# Refining an antibody Fv against Gp033

The target is Gp033 from Waedenswilvirus, possibly a single domain of it.

Target sequence: MAKVHLVRAEWALDECRATRKELFADLIGKVPFVIEQLNERINKACQEGKMYIELTREEIETVPDVKADVFVAYLQEQGYTLISPAPNKYLAYFIDPQK

Starting heavy chain (HC) and light chain (LC), each numbered sequentially: VH: EVQLVESGGGLVQPGGSLRLSCAASGFKINDHMIHWVRQAPGKGLEWVASIIPRYQYPSYADSVKGRFTISADTSKNTAYLQMNSLRAEDTAVYYCARFNHPIELSREPGDSGTYWGQGTLVTVSS VL: DIQMTQSPSSLSASVGDRVTITCRASQSIDKYVAWYQQKPGKAPKLLIYSADKLESGVPSRFSGSRSGTDFTLTISSLQPEDFATYYCQQHYDVPKTFGQGTKVEIK

A model of the two together, with the target as the first chain:
């Protein structure tokens, strides 16, 4: 007769990280052109001395399965600071300007 | 109680300059997006500019780009609109406003609501 | 920039009438339309946001609706205090553009 035990916290964290990695990989695979455009935009911003880029919900949500909220979570996982001046607009800062 | 008080309006000749102030109380402007909206006499509302003070992110209407500069002094809890190269068509009542849209990605607004000042009149006339 | 085309520019109505004001967006803006009331010499007052959500303290005779890029403000039974100018505003993107306004006059 098997006892019921709560899973360990470190196991739960490992499962969450693996699941998130898989979800983000699937997301990126659906919008490779968006990723390429953002990389070019980041390079241009760096050449201009800017510490952020702008992006829109419209340019992220180019297919039905891709939601901007999930894409923004991916950018946060990559280390960007995200803010939203309007529902259709995001700013992705390379560093938190407030420290 | 949230308040926005505009000041600095007046009569100015075409080509002149004027600086408007929007003094805020009851909240910190560093936590919000602050807007300027104008209304020419007998005409409709026109969005002019906005700023996110925490991130020093300004935006401008095409009609004022290159002539107007929005700024903020968070230590005085005040936003400013510097208006240069003024034209007759800039004659309007200028309102400052805070709209109900959180700029942080959290949907938990710490302070919500839409607030307008009472406006300050700018007259550009020869 | 997103254009908001508001109609009519003015209307006359009697107390008790149903009044309808329309705005059309130049592109998809989801639900992100606000409606404002403005009386002479006063700042605008928010009535409706996100197309159909009533601001706190606003009478229930005001309502908003959406059909695609067409947005409507309705006053179900016009009152003497509703004599004002009404504006739509898109708040989907920056610049947050306004419609041209509709002046409601009591006959």

All structures and binding effects here are computed, and would need experiments to confirm them.

## HC N30R/Y57N/L105M

Q: HC Tyr57 lies against target Tyr52, Glu54, Pro85 and Leu91, hydrogen-bonding to Glu54. HC Leu105 meets target Leu82 and Tyr90, while HC Asn30 has no stable partner. What does N30R/Y57N/L105M do?

A: Predicted affinity decreases, so the starting design remains the template, the best design so far. HC Asn57 bonds to target Tyr93 but lacks the ring's packing, HC Met105 disengages, and HC Arg30 only grazes target Gln98. Lost hydrophobic contact is a likely cause.

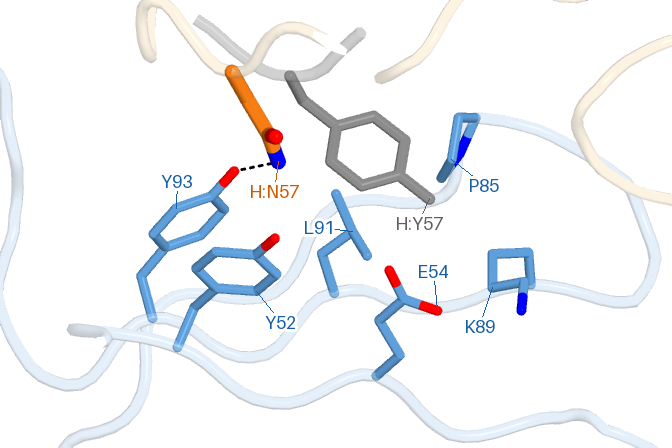
HC Y57N near target Tyr52, Glu54 and Tyr93, with the old side chain gray, the new one orange and target residues blue. Dashes in these pictures mark polar contacts in a single prediction; some don't hold up in repeat predictions, and the text doesn't count them.

## LC S28A/Y92F/D93N

Q: LC Tyr92 and Asp93 both touch and hydrogen-bond to target Asn88, and LC Ser28 brushes target Glu58. How does S28A/Y92F/D93N fare?

A: It is inferior by the score. LC Phe92 keeps the backbone bond to target Asn88 and reaches Glu58, but loses the other hydrogen bond. The remaining replacements preserve their contacts and new polar bonds form elsewhere, so the loss has no clear explanation.

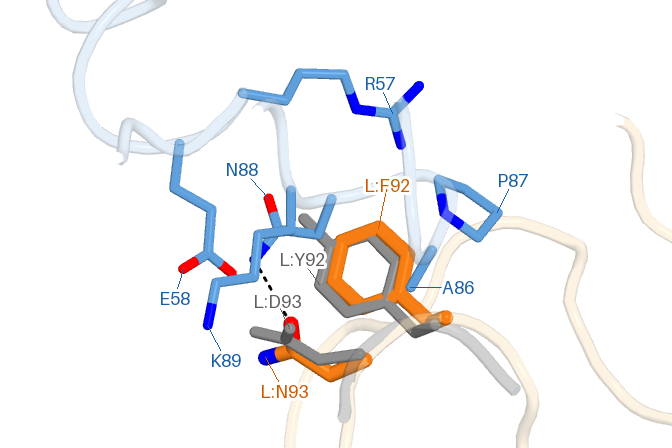
LC Y92F/D93N beside target Glu58 and Asn88.

## HC I103Y and LC Y92D/D93E

Q: HC Ile103 pairs backbone to backbone with target Ser84, while LC Tyr92 and Asp93 hold target Asn88. What follows from I103Y with Y92D/D93E?

A: A large predicted loss follows. HC Tyr103 meets target Ile83 and LC Asp92 forms a salt bridge with target Arg57. However, LC Glu93 retains only a hydrogen bond to target Asn88, and HC His101 loses its bond to target Ser84. The added contacts may not repay a looser hold on this loop.

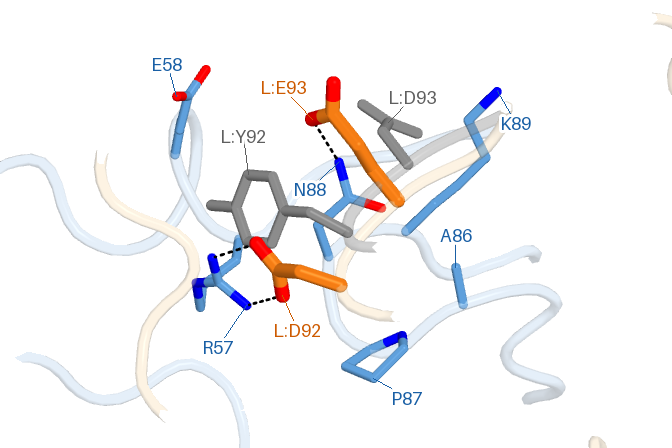
LC Y92D/D93E beside target Arg57 and Asn88.

## HC I52W/L105M

Q: HC Ile52 rests on target Pro85, and HC Leu105 on target Leu82 and Tyr90. What is the effect of I52W/L105M?

A: The variant is predicted to bind worse. HC Trp52 covers target Ile83 through Pro85, but hydrogen bonds to target Glu54 and Ser84 disappear, and HC Met105 again disengages. The bulky ring may displace its neighbors, and methionine may fit less well than branched leucine.

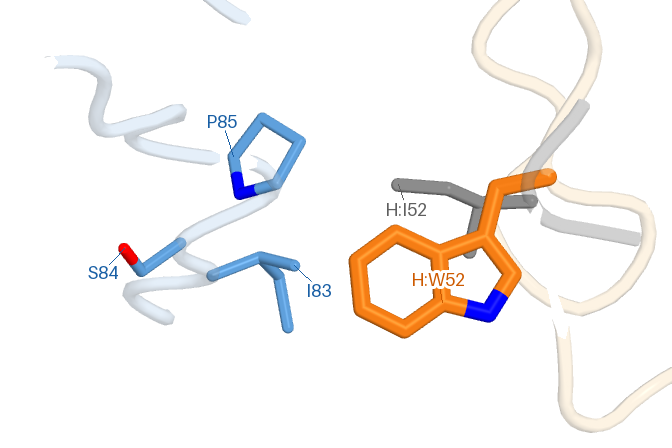
HC I52W with target Ile83, Ser84 and Pro85.

## HC M33L/I52S/R54E

Q: HC Met33 and Ile52 both contact target Pro85, and HC Arg54 lies against target Gln98. How does M33L/I52S/R54E compare?

A: Predicted affinity is much lower. HC Leu33 and Glu54 keep their partners, but HC Ser52 merely skims target Ile83, and HC Tyr57 loses its bond to target Glu54. A small polar residue may suit this nonpolar spot poorly, though the charge reversal could also matter.

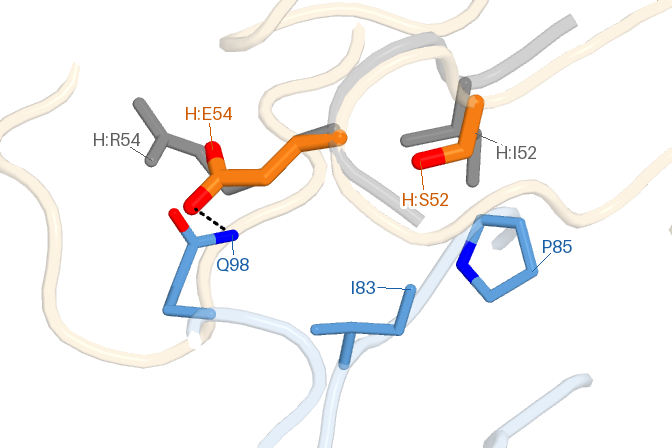
HC I52S/R54E with target Ile83, Pro85 and Gln98.

## HC I52D/P102I

Q: HC Ile52 sits against target Pro85, while HC Pro102 hardly reaches target Ser84. What happens with I52D/P102I?

A: Predicted affinity decreases sharply. The complex cannot be modelled reliably, so there are no contacts to interpret. Burying a charge against proline is one possible cost.

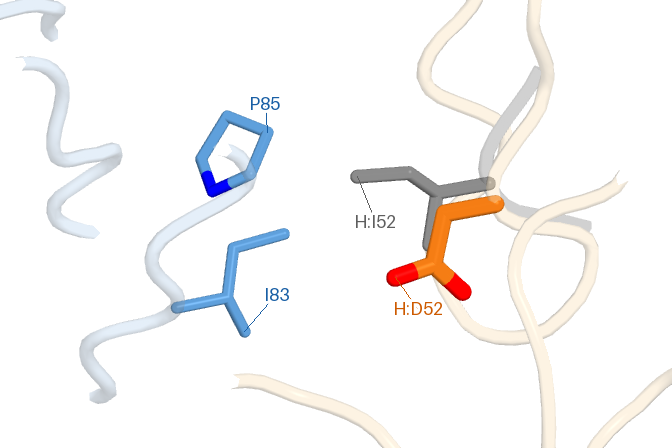
HC I52D with target Ile83 and Pro85.

## HC I52V and LC Y92R

Q: HC Ile52 contacts target Pro85, and LC Tyr92 bonds to target Asn88. What comes of I52V with Y92R?

A: The variant is far inferior by the score, and its placement on the target is uncertain. Valine is a mild change, so suspicion falls on putting arginine near target Arg57, but neither replacement is tested alone.

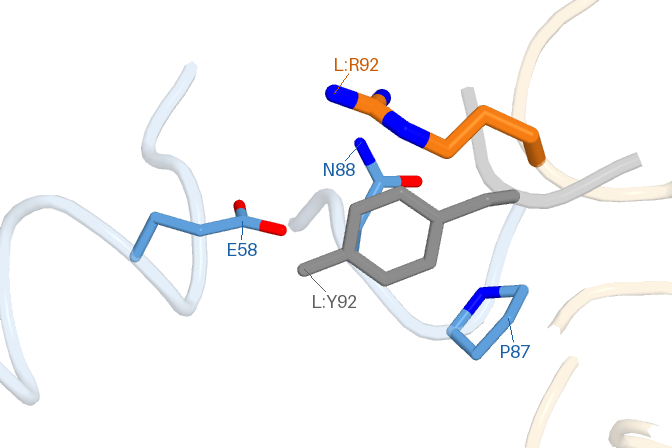
LC Y92R with target Glu58, Pro87 and Asn88.

## HC I103F and LC Y92F

Q: HC Ile103 and LC Tyr92 make backbone hydrogen bonds with target Ser84 and Asn88, respectively. What if both become phenylalanine?

A: Predicted affinity is about the same, and the template stays. Both backbone bonds survive, while HC Phe103 adds contact with target Ile83 and LC Phe92 with target Glu58. This suggests the tyrosine hydroxyl is dispensable.

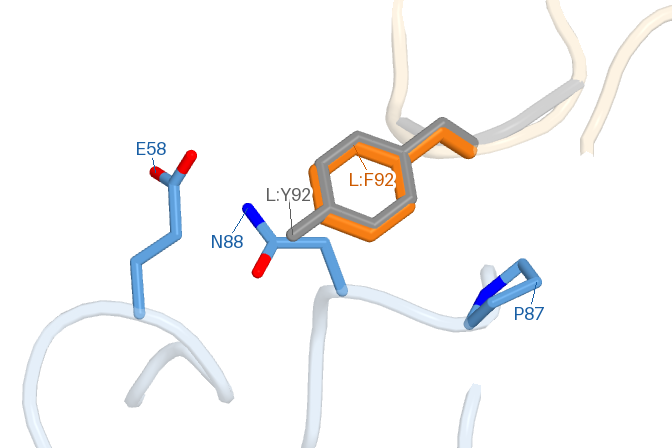
LC Y92F with target Glu58, Pro87 and Asn88.

## HC R54E/I103H

Q: HC Arg54 touches target Gln98, and HC Ile103 pairs with the backbone of target Ser84. Where does R54E/I103H lead?

A: It leads to a predicted loss. HC Glu54 adds a backbone bond to target Gln98. HC His103 meets target Pro87 but gives up the Ser84 pairing, and HC His101 loses its hold on target Ser84, Ala86 and Pro87. Disturbing this loop-to-loop fit is a plausible cause.

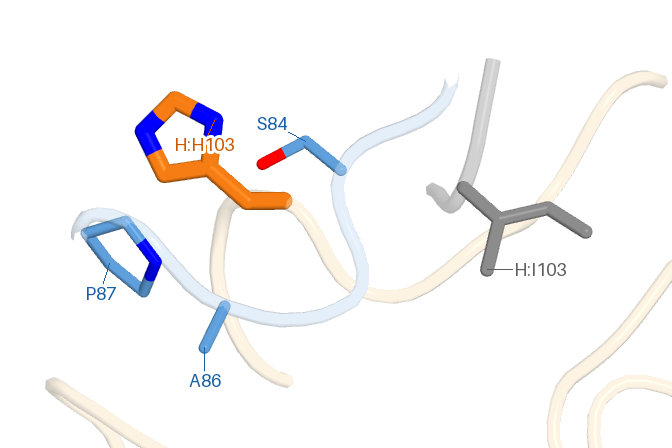
HC I103H near target Ser84, Ala86 and Pro87, with the old binder overlaid on the new pose.

## HC R54K/Y55W/P102N

Q: HC Arg54 meets target Gln98, HC Tyr55 covers target Ile83, Tyr93 and Pro97, and HC Pro102 grazes target Ser84. How does R54K/Y55W/P102N perform?

A: It is roughly level by the score and is not kept. HC Trp55 extends to target Thr81 and Asp96, HC Lys54 stays on target Gln98, and HC Asn102 remains marginal. Tyrosine may already supply the packing that matters here.

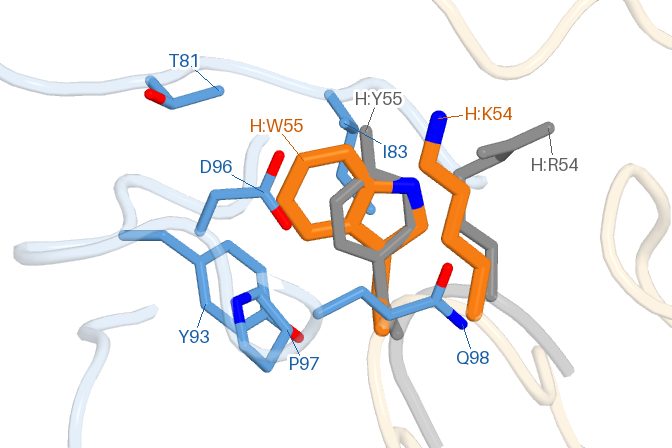
HC R54K/Y55W with target Ile83, Tyr93, Pro97 and Gln98.

## LC Y92W/V94E

Q: LC Tyr92 holds target Asn88, while LC Val94 only skims target Pro85, Ala86 and Lys89. What does Y92W/V94E do?

A: Predicted affinity increases, and this variant becomes the template. LC Trp92 spreads over target Arg57, Glu58, Pro87 and Asn88, keeping its backbone bond. LC Glu94 touches target Pro85 and forms a salt bridge with Lys89, and LC Lys96 bonds to the target Pro85 backbone. HC Tyr57 switches its hydrogen bond from target Glu54 to Lys89. The broader ring and the charge pair may both contribute.

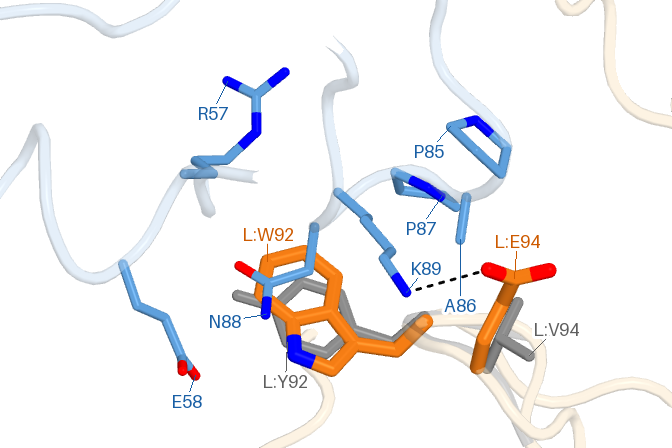
LC Y92W/V94E with target Arg57, Glu58, Asn88 and Lys89.

## HC P102F/E104W

Q: HC Pro102 and Glu104 make only glancing contact with target Ser84 and Ile83, respectively. How does P102F/E104W fare?

A: It is predicted to bind worse than the new template. HC Trp104 settles on target Ile83, HC Phe102 adds no contact, and LC Glu94 loses its packing against target Lys89. Removing proline may loosen the HC loop, but the contacts leave the cause open.

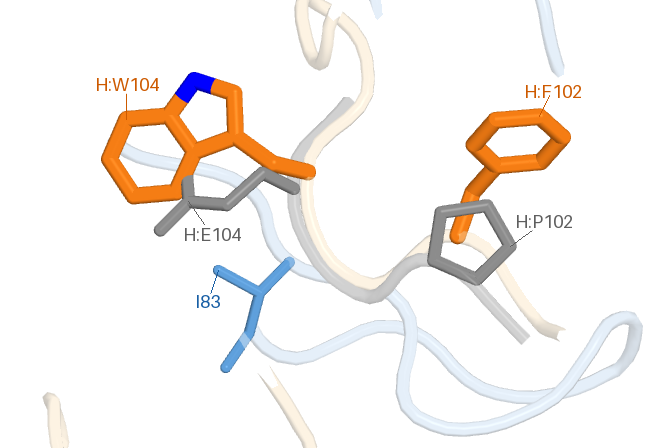
HC P102F/E104W with target Ile83.

## HC P102E and LC K96Q

Q: HC Pro102 brushes target Ser84, and LC Lys96 hydrogen-bonds to the target Pro85 backbone. What results from P102E with K96Q?

A: Predicted affinity is lower. Neither new residue holds a lasting contact, and HC His101 lets go of target Ser84 and Ala86. The lost bonds to the target loop's backbone probably matter.

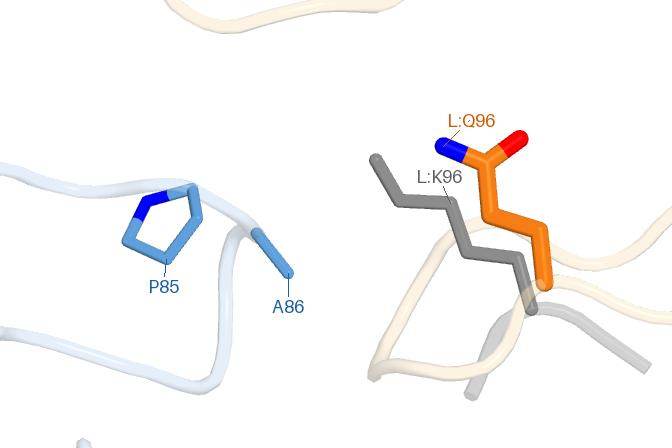
LC K96Q with target Pro85 and Ala86.

## HC Y55F and LC S28G

Q: In this template, HC Tyr55 covers target Ile83, Tyr93 and Pro97, with a backbone bond to Tyr93. LC Ser28 grazes target Glu58. What about Y55F with S28G?

A: Predicted binding is essentially unchanged, and the template stays. HC Phe55 loses the bond but keeps the packing and adds target Thr81, while LC Gly28 remains peripheral. The ring seems to matter more than its hydroxyl.

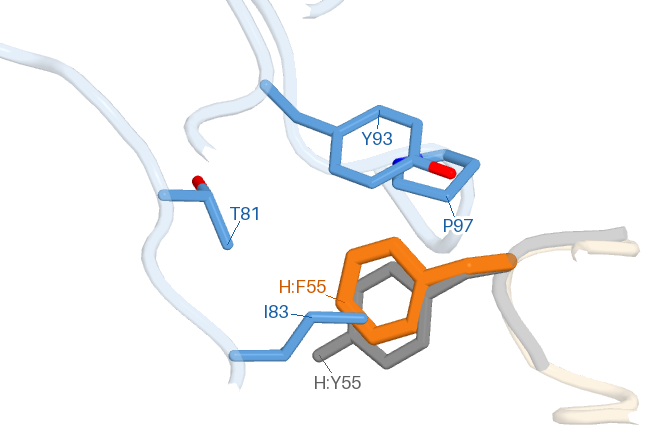
HC Y55F with target Thr81, Ile83, Tyr93 and Pro97.

## HC M33Q/R54A/S106D

Q: HC Met33 rests on target Pro85, HC Arg54 touches target Gln98 and makes a backbone bond to it, and HC Ser106 has no stable partner. What is the effect of M33Q/R54A/S106D?

A: It brings a predicted gain and becomes the template. HC Ala54 still touches target Gln98, and HC Leu105 now also reaches target Val72, which may help. Yet HC Gln33, Ile52 and Tyr57 no longer pack against target Pro85, and HC Asp106 sits near the like-charged target Asp69. The contacts do not readily explain this gain.

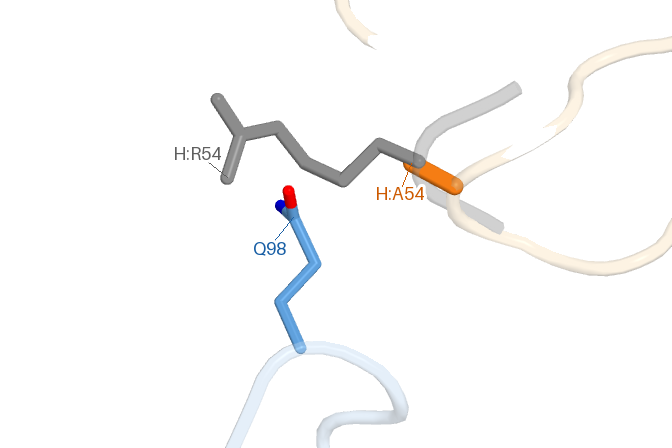
HC R54A with target Gln98.

## The resulting design

The best design carries LC Y92W/V94E and HC M33Q/R54A/S106D. It is predicted to bind far better than the start, with a confidently modelled interface.

Final sequence: VH: EVQLVESGGGLVQPGGSLRLSCAASGFKINDHQIHWVRQAPGKGLEWVASIIPAYQYPSYADSVKGRFTISADTSKNTAYLQMNSLRAEDTAVYYCARFNHPIELDREPGDSGTYWGQGTLVTVSS VL: DIQMTQSPSSLSASVGDRVTITCRASQSIDKYVAWYQQKPGKAPKLLIYSADKLESGVPSRFSGSRSGTDFTLTISSLQPEDFATYYCQQHWDEPKTFGQGTKVEIK

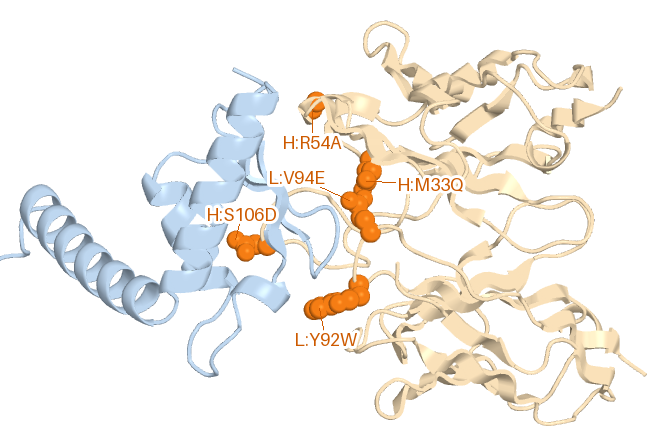
The whole final complex, with the target pale blue, the binder pale orange and side chains that differ from the start as orange spheres.

## What Gp033 wants from a binder

The predictions favor a firm hold on target Ser84 through Lys89. HC His101, the HC Ile103 backbone and LC Lys96 hydrogen-bond to this segment's backbone, while LC Asp93 engages target Asn88 and LC Tyr32 covers target Pro87. A broad aromatic at LC 92 is favored together with an acid at LC 94 facing target Lys89.

Around this core, they favor an aromatic at HC 55, tyrosine at HC 57, and leucine at HC 105 against target Val72, Leu82 and Tyr90. Alanine serves at HC 54 alongside HC Gln33 and Asp106.

Since replacements always come in groups, the cautions are tentative. The predictions argue against replacing HC Ile52 or LC Asp93, placing a charge at LC 92, using glutamate at HC 54 or methionine at HC 105, and adding bulk at the expense of hydrogen bonds to the target loop's backbone.